User: The target is a JAB domain-containing protein from the DPANN group.

Target sequence: MPRRITKVTIGEEAFIMMIAGAAEVYDKETYGLLIGRRRRNDYLVQYAVPHQTTRRYTYGVQITPKHEKKLLQTINFFKGYKYMGEFHSHPNDACILSKQDRKDMIESPLGVSIVIRIDRHDSYLKWKYDEKDKCLYGSIDDSYYIEVKAYRRDDTGKRIRKLRLNCPFIKKLNNRVKRVYPGFFEKPK

Starting binder sequence: SELKKLIERKIKKQKEDFIKNGDNGKLLLAFVQLVLLIIESDDMSEEEKDKAIDKVIEEFEKIRKLR

The predicted pose of the binder on its target:
Amino acid sequence: MPRRITKVTIGEEAFIMMIAGAAEVYDKETYGLLIGRRRRNDYLVQYAVPHQTTRRYTYGVQITPKHEKKLLQTINFFKGYKYMGEFHSHPNDACILSKQDRKDMIESPLGVSIVIRIDRHDSYLKWKYDEKDKCLYGSIDDSYYIEVKAYRRDDTGKRIRKLRLNCPFIKKLNNRVKRVYPGFFEKPK
Amino acid sequence: SELKKLIERKIKKQKEDFIKNGDNGKLLLAFVQLVLLIIESDDMSEEEKDKAIDKVIEEFEKIRKLR
């Protein structure tokens, strides 16, 4: 039996694109595609591509099965890259799959689902990972509080489980904030 | 149309960029973004979308083979 992969690694570009997409259209749910590859011990998400328009309404974007097939064929032209799943944001709402999200995952389980909570906040929070809740969290400056969780259908196809997140970029991001706002964390000596 | 001009401009830019840097990841990203832009357009009929997507696929296949 192939071993079960329980971890998602989020690359720098994917992280930036997801967070920027969520913040750009803060008052609406943002949706997008995840591109990367399955490795021996994790799902690597290298790119996140937000949907390019709000053409219909403030609610999601619908892609026909024909267009979805062509999009997947497009990705497959590049060896080593695969469609990894989808992401979406929950403005001012919990980083938890809705009933509809769960139904969608069970009925069409092509990959990983990354859910992003984004709230307006007036304070800075260092990026951290909560091992108990499997939640990556932090802030964008003192403007937005962010939570990130990843989900996948289990091997039975009947249950959804949280995956552990790894995001190497958060170390760089935390170090950048320290350089830009040194007085924010430290008292004058 | 304005969208068709934008598509052609983006293809030309990606060809130039790929010749310089050979970055398959950036080429893939640009490719997917452009296909999504076409799919999500309100300015094109389904037949126009099909033709535009097929053209984008053809052009990016040519670009990828330059390296």

Model: All structures and binding effects discussed here are computed predictions, and none has been measured.

User: Say what D50->E in the binder does to the interaction with the target.

Model: Nothing notable; the predicted interaction holds. D50, in the binder's third helix, forms salt bridges with target K66 and K70. The longer glutamate keeps the negative charge and the K66 bridge but loses K70, at no evident cost. The starting design stays.

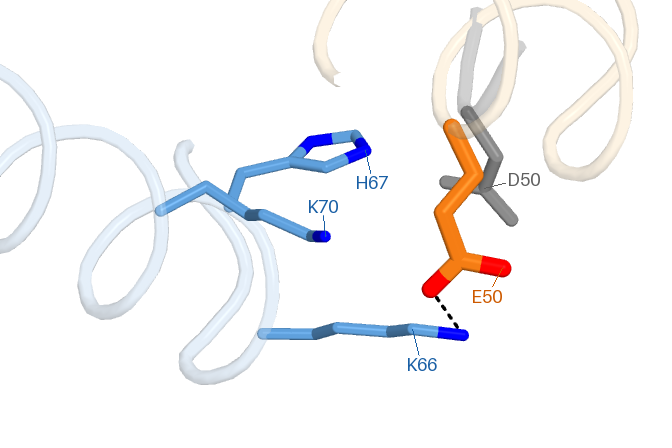
D50->E beside target K66, H67 and K70, with the old side chain gray, the new one orange and target residues blue. Dashes in these pictures mark polar contacts in a single prediction; a bond that most other predictions lack is treated as absent in the text.

User: What does G25->L + D42->G do to binding?

Model: It weakens predicted binding sharply, so neither change is kept. Binder G25, in the second helix, grazes target Y47 and Y81, while loop residue D42 brushes target R55. The variant cannot be placed reliably on the target. Leucine may crowd the aromatic rings, or glycine may loosen the loop.

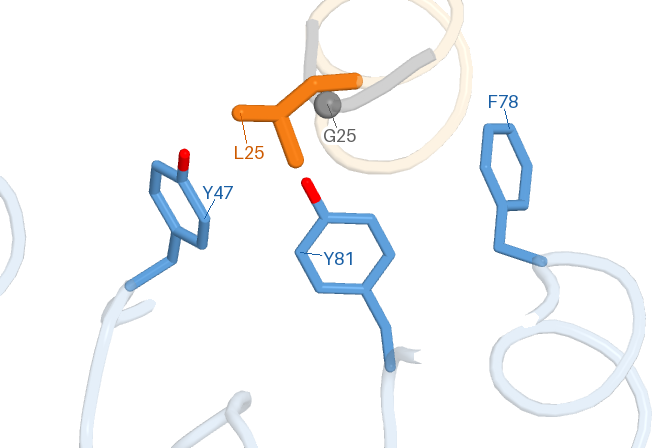
G25->L with target Y47, F78 and Y81.

User: How would binding shift if the binder took on N24->Q + F31->W?

Model: It would probably not shift. Both sit in the second helix, where residue 24 skims target F78 before and after. F31 rests against target T74, F77 and F78, whereas tryptophan keeps only T74, suggesting that those ring contacts are dispensable. The starting design remains.

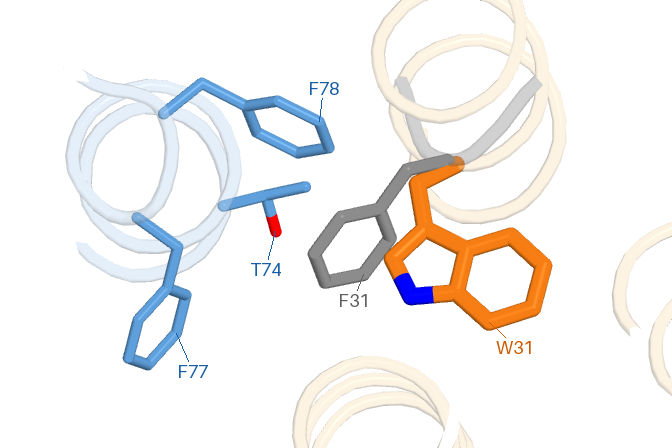
F31->W with target T74, F77 and F78.

User: Would swapping the best design so far for the F31->R + E40->N variant improve it?

Model: No, it is a large predicted setback, and is dropped. Arginine brings a charge to the largely nonpolar site of binder F31. Asparagine shortens binder E40, which hydrogen-bonds to target H51 and the backbone of Q52 and T53. No dependable arrangement of the complex emerges, and either change could be responsible.

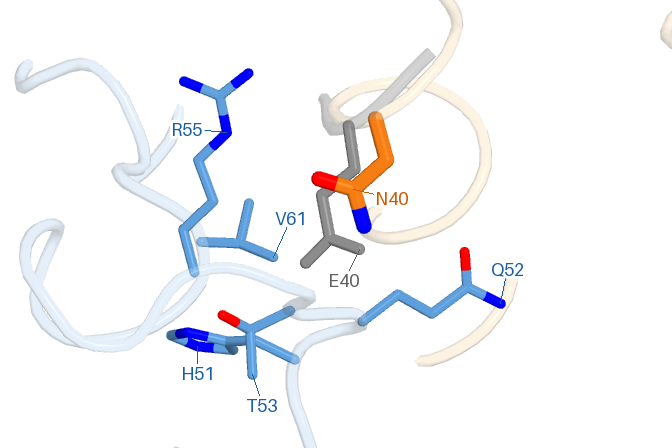
E40->N with target H51, Q52, T53, R55 and V61.

User: Does the D42->N + D54->S variant bind less well than the best design so far?

Model: No, it is predicted to bind about as well. Binder residue 42 loses its faint touch on target R55, and serine gives up D54's salt bridge to target K70. Binder F31 leaves target T74 and F78, while binder F60 reaches F78. Neither acid seems essential, but the starting design stays.

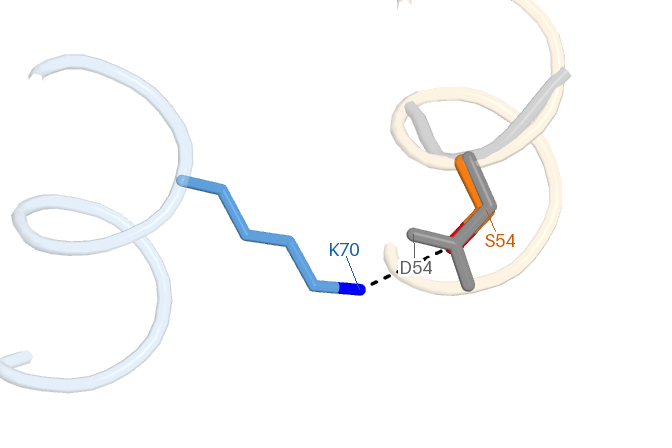
D54->S with target K70.

User: Say what I39->Y does to the interaction.

Model: It loosens the predicted interaction and is set aside. I39, late in the binder's second helix, nestles against target I63 and H67. Tyrosine keeps these, reaches target Q62 and hydrogen-bonds to the backbone of Q62 and T64. The contacts do not explain the loss, though a compact nonpolar side chain may fit better.

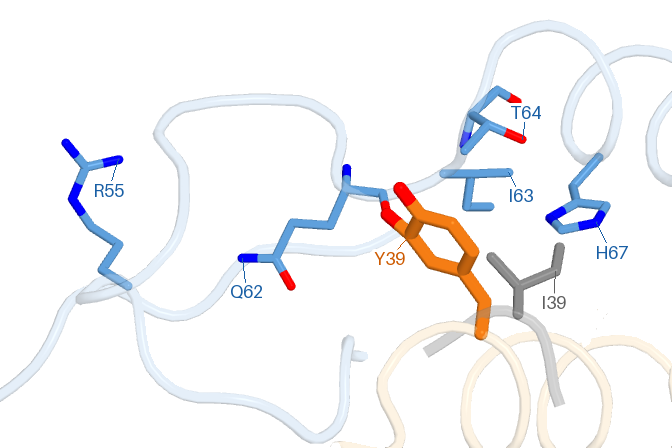
I39->Y with target R55, Q62, I63, T64 and H67.

User: What does F31->A + E46->L do to binding?

Model: It strengthens predicted binding, and this becomes the best design so far. Alanine gives up the ring's contacts, only grazing target T74. In the third helix, leucine trades E46's hydrogen bond to target H67 for nonpolar contact with T64 and H67.

Binder V32 now meets target L33, and binder L36 and I39 meet target Y57, although E40 loses its hydrogen bond to target H51. The helices may settle more snugly, but neither change can be credited alone.

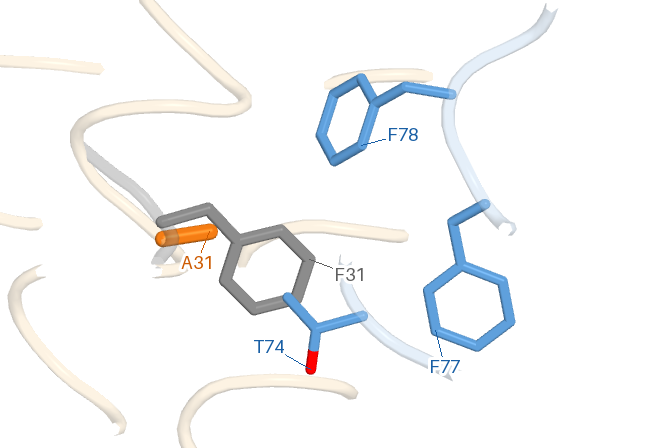
F31->A with target T74, F77 and F78.

User: How would binding shift with E40->M + E61->N?

Model: It would probably stay level, so neither is adopted. Methionine loses binder E40's hydrogen bonds to target Y57 and the Q52 and T53 backbone, lying instead against H51, Q62 and I63. Binder residue 61 touches target F77 either way. Other contacts with target Y57 and T64 fade, while binder D50 gains a hydrogen bond to target H67. The new contacts may offset the losses.

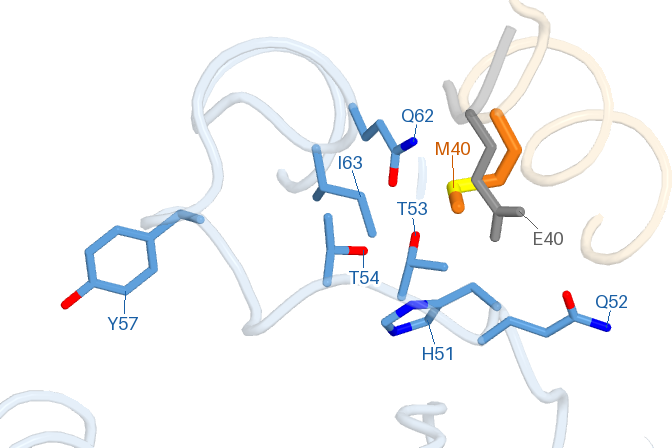
E40->M with target H51, Q52, T53, Y57, Q62 and I63.

User: Would the L36->M + D50->M variant be an improvement?

Model: No, it is a predicted setback and is not kept. Binder L36 sits among target L33, V49, Y57 and L71; methionine trades Y57 and L71 for H51. At binder position 50, methionine still touches target K66 and K70 but cannot form salt bridges. Binder I39, L46 and I53 also lose contacts. Poorer nonpolar fit, lost charge pairing or both could be the cause.

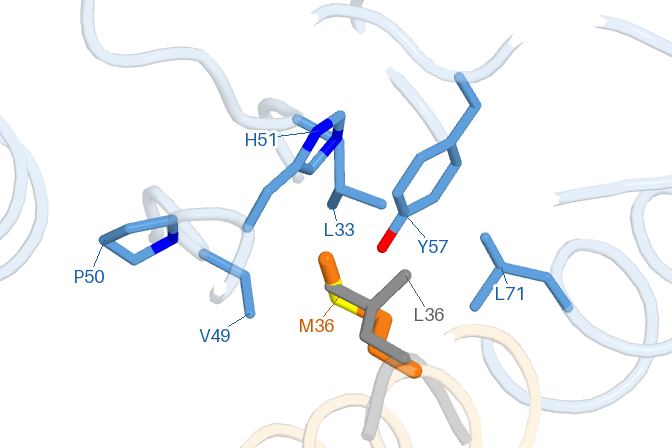
L36->M with target L33, V49, P50, H51, Y57 and L71.

User: Does the A31->H + R64->N variant bind less well?

Model: Yes, much less well in the predictions, so it is discarded. Histidine adds a hydrogen bond to target T74, but asparagine hardly reaches target F77 and F78, which binder R64 lies against. Binder L36 loses target L71, and I39 and E40 lose contact with target Y57, though E40 regains its H51 bond. Thinner nonpolar contact may outweigh the new hydrogen bonds.

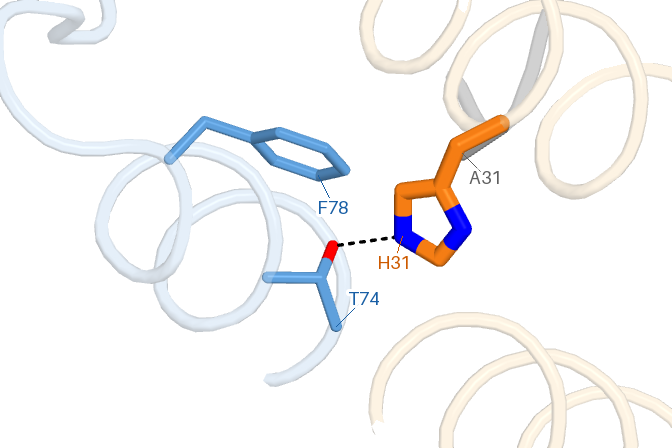
A31->H with target T74 and F78.

User: Say what A31->H + K49->Y does to the interaction.

Model: It greatly loosens the predicted interaction and is not carried forward. Binder A31 lies near target T74 and binder K49 against target H67; with both enlarged, the binder's position becomes uncertain. Both histidine variants fare badly, which casts suspicion on it, though each carries another change.

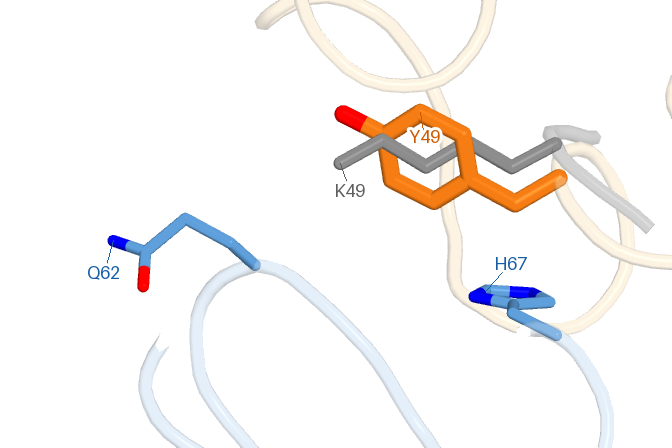
K49->Y, laid onto the earlier design's pose, with target Q62 and H67.

User: What does L28->M do to binding?

Model: It strengthens predicted binding, giving a new best design so far. L28, in the binder's second helix, touches target F78 and Y81. Methionine keeps both and extends to I35 and Y47. Its longer, flexible side chain probably fills this hydrophobic patch more fully, and here the gain belongs to a single change.

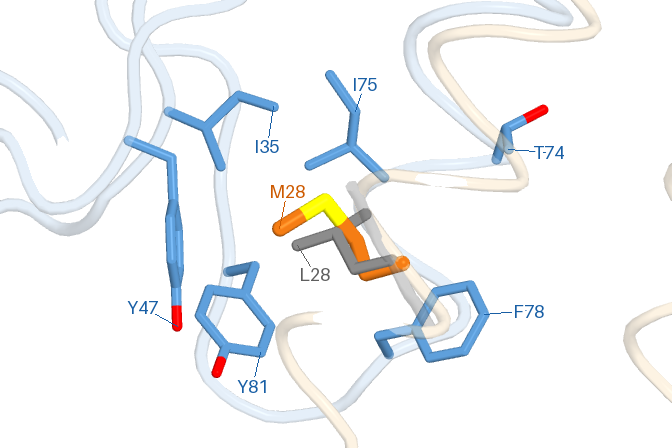
L28->M with target I35, Y47, T74, I75, F78 and Y81.

User: How would binding shift with K49->L + R64->Q?

Model: It would likely weaken, so both are left behind. Leucine retains little of binder K49's contact with target H67, while glutamine still meets target F77 and F78. Binder L36 and E40 lose target Y57, with L36 gaining H51. Lysine's reach may help seat the binder, but the changes cannot be separated.

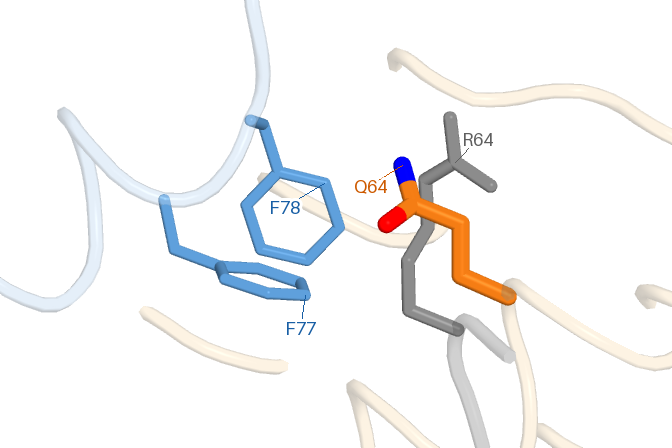
R64->Q with target F77 and F78.

User: Would swapping in E61->Q + R64->L improve the design?

Model: Yes, it is a predicted improvement and becomes the best design so far. Near the end of the binder's third helix, residue 61 still meets target F77, and residue 64 both F77 and F78. Since the partners are unchanged, the gain may come from setting uncharged side chains against these rings. Leucine is a natural match, though its share is not isolated.

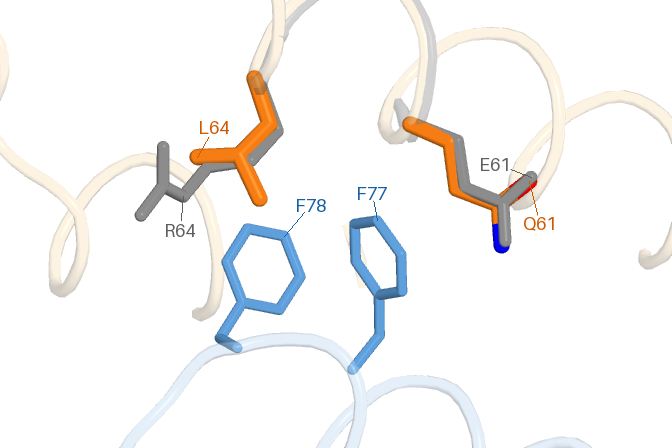
E61->Q + R64->L with target F77 and F78.

User: Does the Q61->I variant bind less well?

Model: No, just about as well by prediction. Isoleucine touches target F77 as glutamine does, so extra hydrophobicity seems to add little here. Binder Q61 stays.

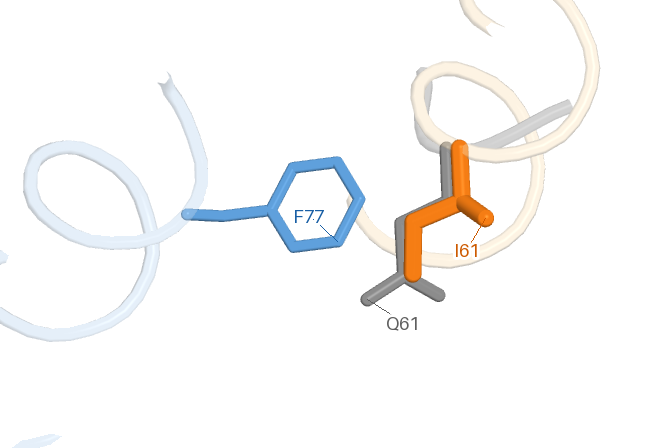
Q61->I with target F77.

User: Which design is best overall, and what does this target want?

Model: The best carries L28->M + F31->A + E46->L + E61->Q + R64->L and is predicted to bind far better than the start.

Final sequence: SELKKLIERKIKKQKEDFIKNGDNGKLMLAAVQLVLLIIESDDMSLEEKDKAIDKVIEEFQKILKLR

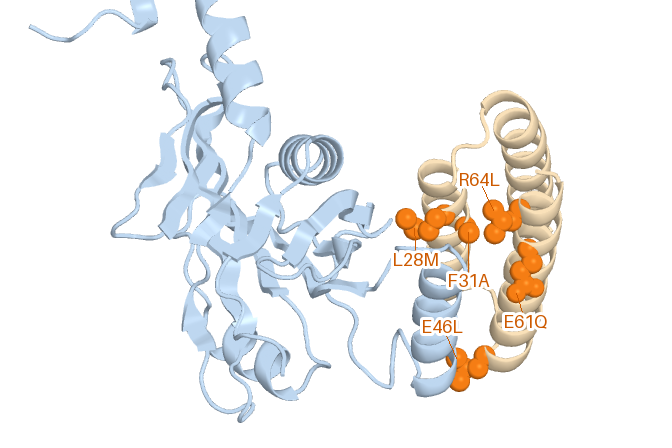
The final complex, with the target pale blue, the binder pale orange and side chains differing from the start as orange spheres.

The predictions favor a nonpolar face on the binder's second helix. Methionine at 28 spans target I35, Y47, F78 and Y81, while V32, V35, L36 and I39 cover target L33, V49, Y57, I63 and L71. Binder E40 hydrogen-bonds to the target's Q52 to Y57 loop, though methionine appears tolerable.

On the third helix, they favor leucine at 46 against target T64 and H67, and at 64 against F77 and F78, the former gained alongside alanine at 31 and the latter alongside glutamine at 61. A long side chain at 49 reaches target H67, and an acid at 50 complements target K66 and K70. Positions 54 and 61 look permissive.

Tyrosine at 39 is disfavored. On evidence from paired changes only, so are histidine or arginine at 31, leucine at 25, methionine at 36 or 50, and asparagine or glutamine at 64. Added hydrogen bonds alone do not ensure better predicted binding.